Mutations in a helical minibinder against an AsnC-type HTH domain

The target was an HTH asnC-type domain-containing protein from Alphaproteobacteria, and the site chosen on it posed a mixed chemical problem. Three acidic residues, Asp80, Asp84 and Asp107, lay around a greasy patch formed by Leu83 and Met101. Beside them ran loops of very small residues, among them Ala75, Ala76, Ala103 and Gly104, which offered exposed backbone but little side chain to grip. A binder had to deal with charge, grease and bare backbone at once. Every structure and every binding effect described here was computed, and none was measured in a laboratory.

Target sequence: MGDLDRIDQRILSELEANGRLSIVELATRVNLTNTPCSERVKRLERSGYISGYRAVLDKAKMGLGHLTIVQVSLAATAGDNSLDTFNRAVKDIPEVEGCLMVAGSFDYLLTVRTRDMRHFRAVLGDQINKLPGIHQTNSFAVMEAVV

The starting design was a 73-residue minibinder that met this site mostly through its third helix. Its Tyr66 lay against target Leu83 and Met101, its Lys69 formed a salt bridge with target Asp84, and its Arg59 formed one with target Asp107. On its second helix, Phe34 and Leu35 touched target Ala103.

Starting design: STPAERTFARQAAEVRQVIEELRGNPEANSIAIFLFEEHQKVVTNPGLSAAEKEEKALRLVQQLRYLRKEALQ

Backbone model:
Amino acid sequence: MGDLDRIDQRILSELEANGRLSIVELATRVNLTNTPCSERVKRLERSGYISGYRAVLDKAKMGLGHLTIVQVSLAATAGDNSLDTFNRAVKDIPEVEGCLMVAGSFDYLLTVRTRDMRHFRAVLGDQINKLPGIHQTNSFAVMEAVV
Amino acid sequence: STPAERTFARQAAEVRQVIEELRGNPEANSIAIFLFEEHQKVVTNPGLSAAEKEEKALRLVQQLRYLRKEALQ
């Protein structure tokens, strides 16, 4: 695997901003003809620099407009594999849209996507608080996604 | 020294050892250094009870051990 050259980096930047650019349009933006541009995109895909394409969804229009941040601390005495055990269990909660293991005063930040506060409280009580090793959770309702 | 102080010293030594082990991995090394700083803040915080210090310090050590395991894979 070779290093990315400047044209590769520009292709990645353009596609990150708009993954639906045609090869013709992308080639124009990076000052290539279509064939060499297409070959570079294919190489970036095969090499894994481009790991996928996906739609970005408006969750509020889908009726899932409630977002909550949950800080999770596991019991410090929960055993040698408590982090691994939690990591496996949290993947089974579909309302957990994201889960970041962090270094610091708590162990995880969850992003939890639900229809409303009542739905969130059910997910918190019935599923999140039952995750293995839980010592404490602190929830923060998102008032506005500024960026 | 007290038993808690000896425990915290062993923990600090463990964190320092991992920092050295991770010198070849700059991202993981930076996180291990951050964990060392957080551990020091906890064990020297006069606003925490002995039980709070022990719990919070051990949590940081468990995070360090996970970091080490993942970085050395």

The first mutant carried lysine 56 to aspartate and glutamine 62 to arginine, both on helix 3. The predicted effect was positive, and this became the best design so far. Residue 56 had no steady target contact before or after. Gln62 had hydrogen-bonded to the backbone of target Ala76; Arg62 instead reached the backbone of Leu74 and Ala75, hydrogen-bonded to Ser82, and formed a salt bridge with Asp107. A positive side chain probably suits this acidic neighborhood, though the two mutations were not separated.

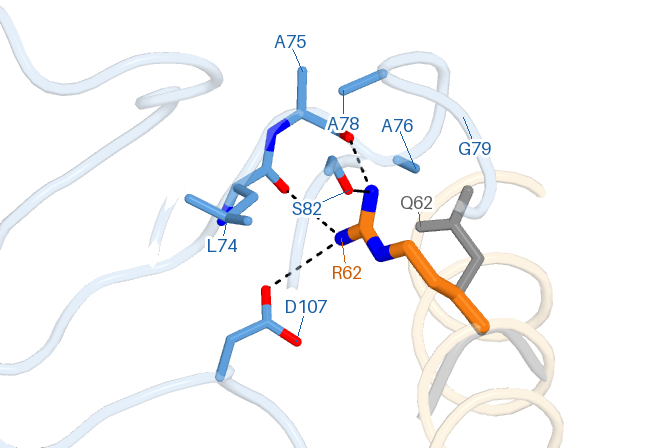
Close-up of glutamine 62 to arginine, with the old side chain in gray, the new one in orange and target residues including Ser82 and Asp107 in blue. These views use one predicted model apiece and draw its polar contacts as dashes; only those that persist from model to model count as bonds in the text.

Next came alanine 51 to glutamate with lysine 69 to arginine. By the model, this mutant was about as likely to bind as its parent, and it was not carried forward. Residue 51 touched nothing on the target in either form. Arg69 kept the salt bridge that Lys69 had made with target Asp84, so one positive charge simply replaced another.

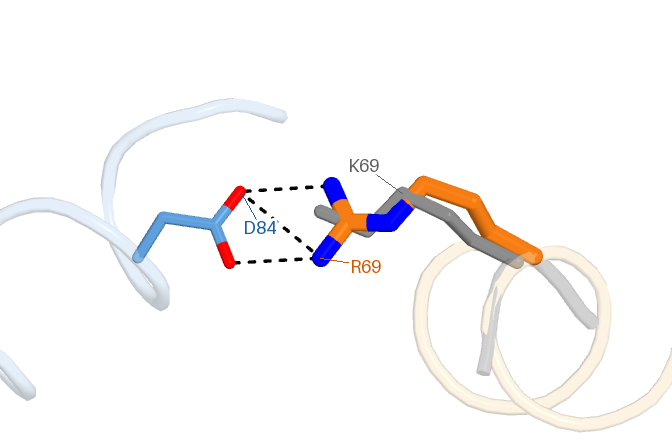
Close-up of lysine 69 to arginine, with target Asp84.

The next mutant changed two neighbors on helix 2: phenylalanine 34 to methionine and leucine 35 to lysine. It was far less likely to bind, by the model, and was dropped. Phe34 had touched target Ala103, and Met34 held no steady contact. Lys35 stayed near Ala103 and gained a hydrogen bond to the backbone of Gly104. That gain did not make up for the change, perhaps because greasy surface had been given up on both residues.

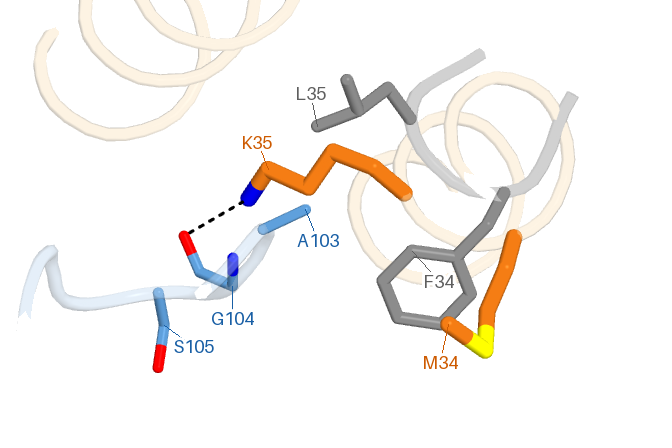
Close-up of leucine 35 to lysine and phenylalanine 34 to methionine, with target Ala103, Gly104 and Ser105.

Glutamine 63 to glutamate and tyrosine 66 to asparagine were then tried together on helix 3. The predicted effect was strongly negative, and the best design so far stood. Gln63 had hydrogen-bonded to target Asp107 and to the backbone of Gly104 and Phe106, while Tyr66 had covered Leu83 and Met101. The model gave no reliable placement for the mutant, so its new contacts could not be read. An acid facing Asp107 and the loss of an aromatic ring are both plausible causes.

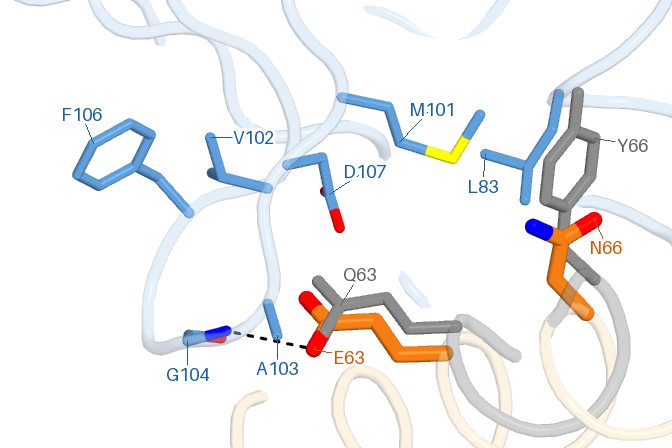
Close-up of glutamine 63 to glutamate and tyrosine 66 to asparagine, with target residues including Leu83, Met101 and Asp107.

Another pair exchanged one aromatic residue for another: phenylalanine 34 to tyrosine and tyrosine 66 to tryptophan. No real change was predicted, and the mutant was not adopted. Tyr34 still touched target Ala103. Trp66 still covered Leu83 and Met101 and added a hydrogen bond to Asp84. Keeping an aromatic ring at both positions probably preserved most of what mattered.

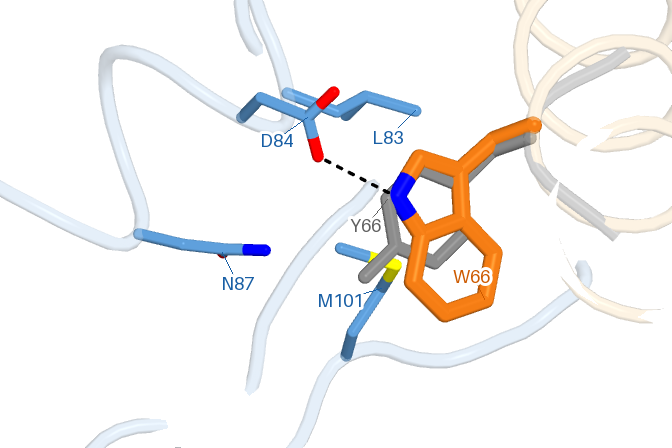
Close-up of tyrosine 66 to tryptophan, with target Leu83, Asp84, Asn87 and Met101.

Arginine 62 to tyrosine was combined with tyrosine 66 to arginine, which put an aromatic residue where the charge had been and a charge where the ring had been. By the model this mutant was much less likely to bind, and it was set aside. Again no trustworthy placement emerged, so only the old contacts can be discussed: the salt bridge from Arg62 to target Asp107, and the cover Tyr66 gave Leu83 and Met101. The result suggests that the two side chains were not interchangeable.

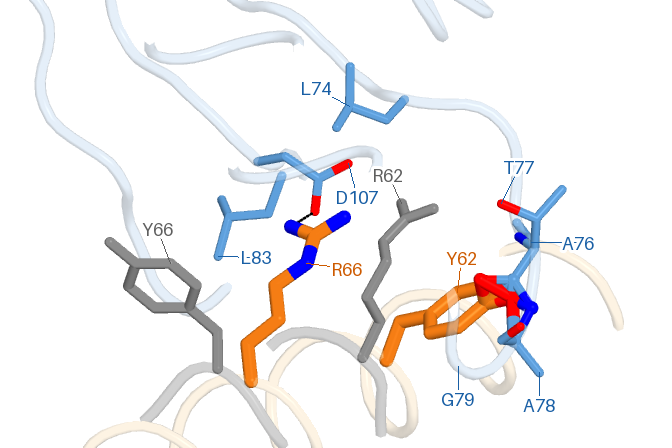
Close-up of arginine 62 to tyrosine and tyrosine 66 to arginine, with target residues including Leu74, Leu83 and Asp107.

Alanine 13 to glutamate, on helix 1, was paired with lysine 69 to arginine. The predicted effect was neither positive nor negative to any clear degree, and the parent was kept. Residue 13 had no steady target contact in either form, and Arg69 held the same salt bridge with target Asp84 as the lysine had.

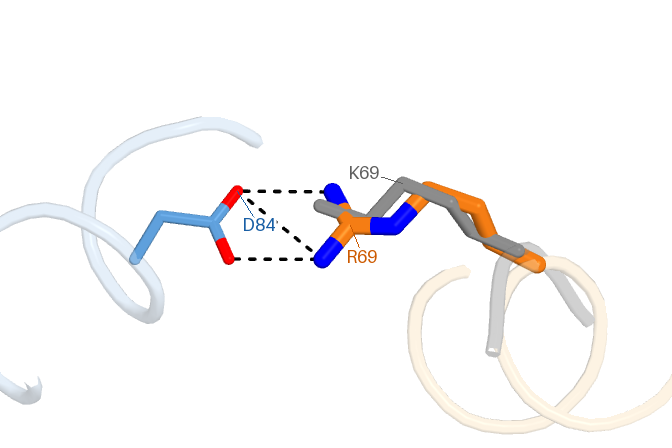
Close-up of lysine 69 to arginine beside target Asp84, from the mutant that also changed residue 13.

Leucine 60 to glutamate and arginine 65 to leucine followed, both on helix 3. The predicted effect was negative by a wide margin, and neither mutation was kept. Leu60 had rested on target Gly104 and Arg65 had formed a salt bridge with Asp80; both contacts vanished, as did that of the binder's Phe34 with Ala103. Losing a positive charge opposite an acid probably hurt, but the share due to each mutation is unknown.

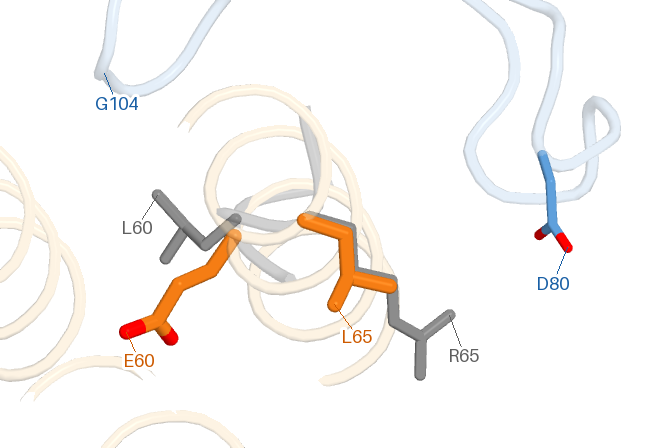
Close-up of arginine 65 to leucine and leucine 60 to glutamate, with target Asp80 and Gly104.

Lysine 53 to arginine was tested with lysine 69 to arginine. The model saw this mutant as about equally likely to bind, so the best design so far did not change. Residue 53 made no steady target contact as either lysine or arginine, and the salt bridge from residue 69 to target Asp84 was retained. Both mutations conserved charge, which fits the flat result.

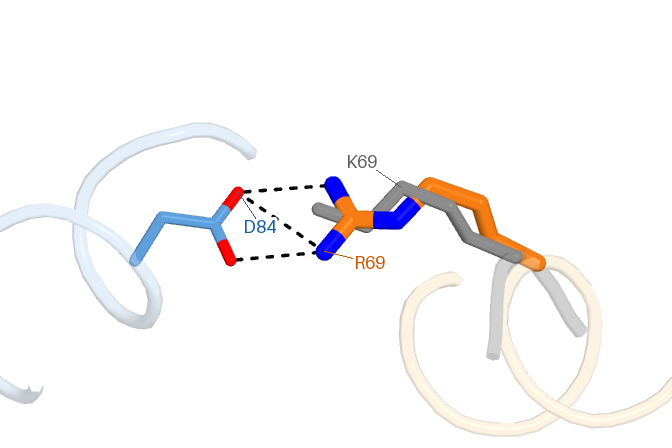
Close-up of lysine 69 to arginine beside target Asp84, from the mutant that also changed residue 53.

Valine 15 to isoleucine, on helix 1, was joined to glutamine 63 to lysine. This mutant was more likely to bind, by the model, and replaced its parent as the best design so far. Residue 15 had no steady contact with the target. Lys63 kept the hydrogen bonds to the backbone of target Gly104 and Phe106, added one to Val102, and formed a salt bridge with Asp107 where Gln63 had made only a hydrogen bond. The added positive charge is a reasonable explanation, with a contribution from residue 15 not excluded.

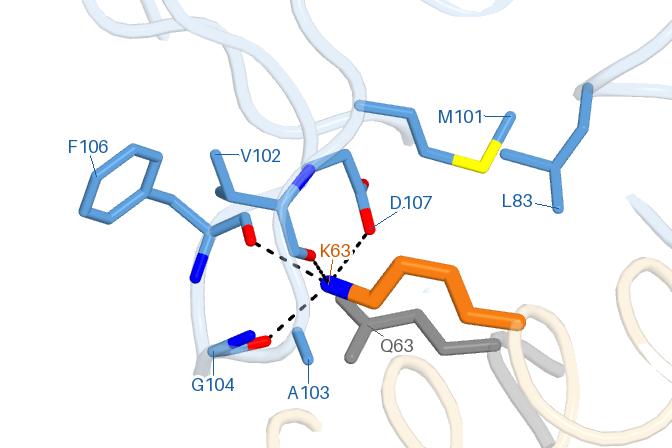
Close-up of glutamine 63 to lysine, with target residues including Met101, Val102, Gly104 and Asp107.

On this new parent, asparagine 29 to histidine was combined with lysine 69 to arginine. Predicted binding was essentially unchanged, and the mutant was not carried forward. Residue 29, on helix 2, did not steadily touch the target before or after. Arg69 once more preserved the salt bridge with target Asp84.

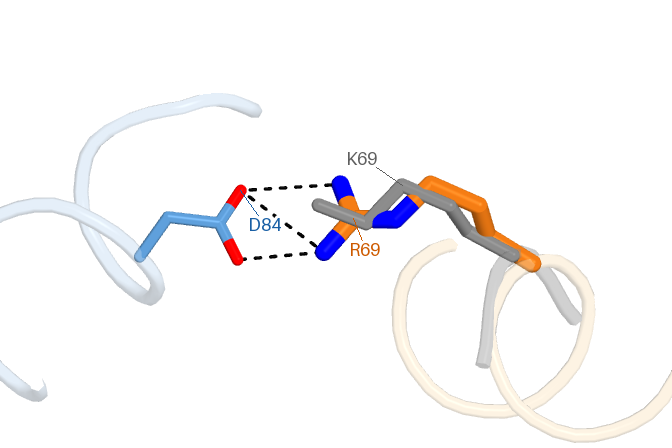
Close-up of lysine 69 to arginine beside target Asp84, from the mutant that also changed residue 29.

Leucine 35 to tyrosine and tyrosine 66 to lysine made up the next mutant. It was far less likely to bind, by the model, and was rejected. Tyr35 still touched target Ala103. Lys66 kept some contact with Leu83 and Met101 and gained a salt bridge with Asp84, but the hydrogen bond from Tyr66 to Asn87 was gone. The new charge pairing evidently did not compensate, and loss of the aromatic ring may be part of the reason.

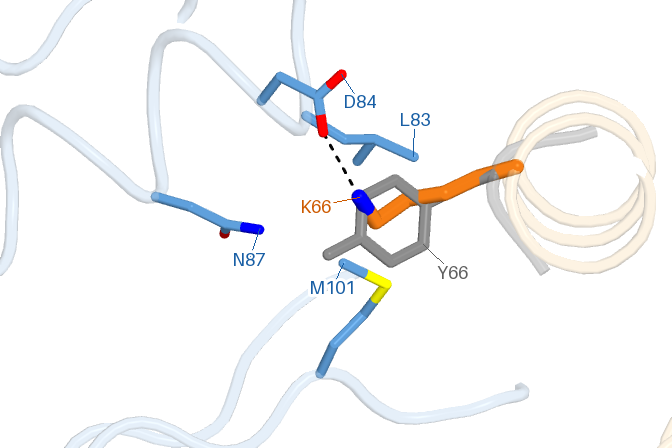
Close-up of tyrosine 66 to lysine, with target Leu83, Asp84, Asn87 and Met101.

Glutamate 14 to leucine, on helix 1, was then paired with lysine 69 to arginine. The predicted effect was positive, and both mutations were carried forward. The contacts do not explain why. Residue 14 had no steady target contact in either form, and Arg69 formed the same salt bridge with target Asp84 as before. Since that arginine had brought no clear gain in other pairings, leucine 14 may have mattered, perhaps within the binder itself.

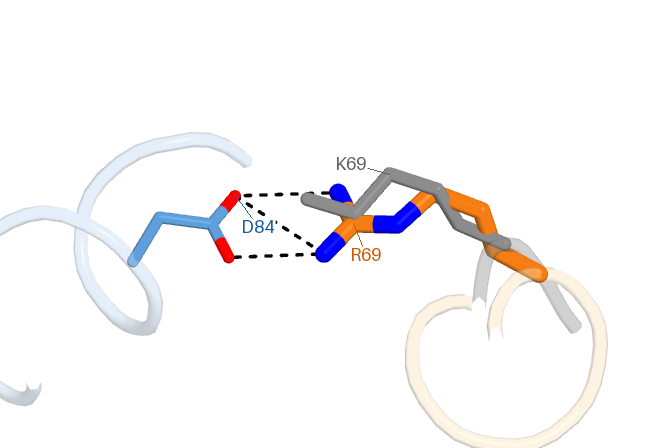
Close-up of lysine 69 to arginine beside target Asp84, from the mutant that also changed residue 14.

Isoleucine 31 to lysine, on helix 2, came with arginine 69 to glycine. A large negative effect was predicted, and the mutant was discarded. Ile31 had made only marginal contact with target Ala103, and Lys31 made none that lasted. Gly69, having no side chain, could not form the salt bridge with Asp84. That loss is the plainest candidate, although the contact of the binder's Leu60 with Gly104 disappeared too.

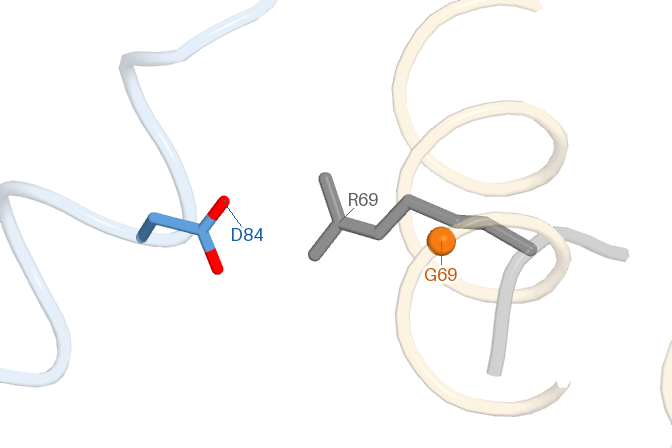
Close-up of arginine 69 to glycine, with target Asp84.

Lysine 63 to glutamine and arginine 65 to lysine were tested together. The mutant was less likely to bind, by the model, and the best design so far remained in place. Gln63 kept hydrogen bonds to target Asp107 and to the backbone of Gly104 and Phe106, but lost the salt bridge and the bond to the backbone of Val102. Lys65 kept its salt bridge with Asp80. The missing charge at residue 63 is therefore the likelier cause.

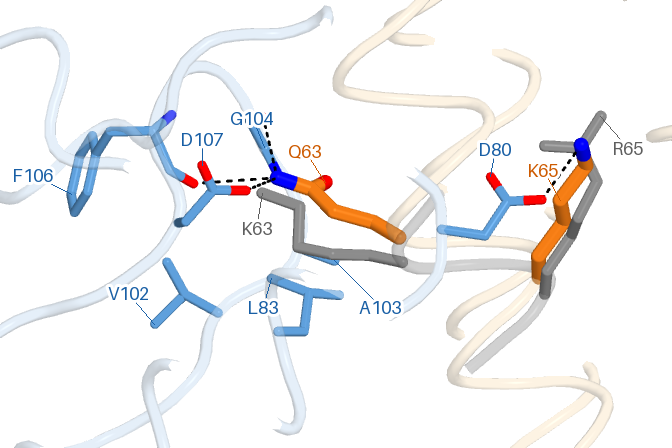
Close-up of lysine 63 to glutamine and arginine 65 to lysine, with target residues including Asp80, Val102 and Asp107.

Glutamate 55 to arginine was joined to arginine 59 to leucine. The predicted effect was strongly negative, and the mutant was not kept. Arg55 still touched target Ala76 and also reached His135. Arg59 had hydrogen-bonded to the backbone of Leu74, which leucine's side chain cannot do. The binder's Arg62 also lost its salt bridge with Asp107. Fewer polar links to the target could account for the drop, but the two mutations remain entangled.

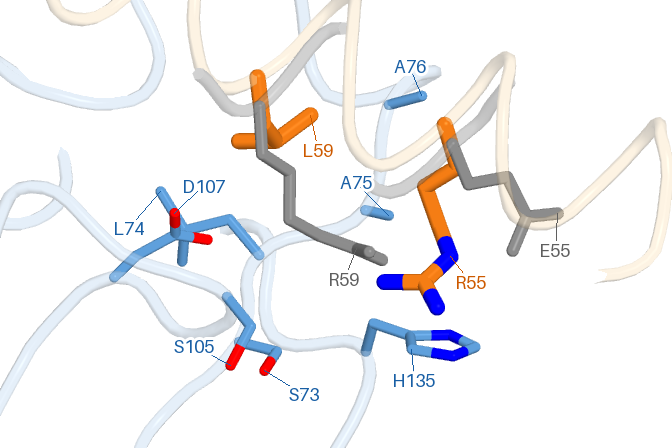
Close-up of arginine 59 to leucine and glutamate 55 to arginine, with target residues including Leu74, Ala76, Asp107 and His135.

The overall best was thus the mutant that introduced leucine 14 and arginine 69, on top of aspartate 56, arginine 62, isoleucine 15 and lysine 63. By the model it was far more likely to bind than the starting design.

Final design: STPAERTFARQAALIRQVIEELRGNPEANSIAIFLFEEHQKVVTNPGLSAAEKEEDALRLVRKLRYLRREALQ

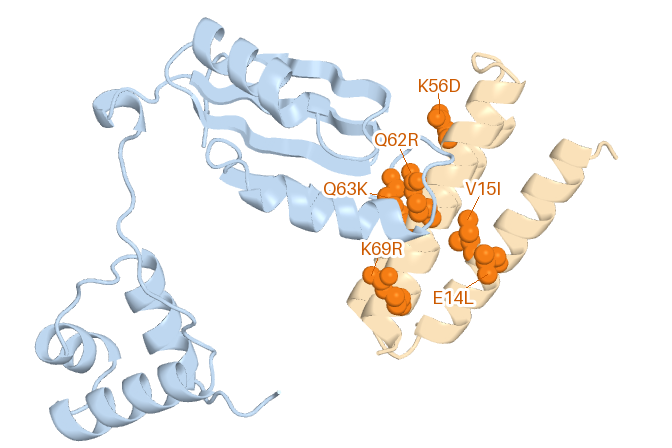
The whole final complex, with the target in pale blue, the binder in pale orange and the side chains that differ from the start shown as orange spheres.

For this target, the predictions favor a third helix that sets positive side chains against the acids and keeps an aromatic ring between them. In the final model, binder Arg62 and Lys63 both paired with target Asp107, Arg65 with Asp80, and Arg69 with Asp84. At residue 69 lysine and arginine looked interchangeable, while glycine appeared only in a much poorer mutant. At residue 63 lysine was favored over glutamine in both directions of the exchange, though always alongside another mutation. Residue 66 seemed to need tyrosine or tryptophan over target Leu83 and Met101; asparagine, arginine and lysine each coincided with a large predicted loss.

Around the small loop residues, the predictions favor keeping Leu35 against target Ala103, Leu60 against Gly104, and Arg59 where it can reach the backbone of Leu74. Replacements at these positions all fell in much poorer mutants, but always in pairs, so each is a caution and not a proven rule. What to avoid, on this evidence, is removing positive charge opposite the target's aspartates, placing an acid at residue 63, or trading the ring at residue 66 for a charge, even one that finds a new salt bridge.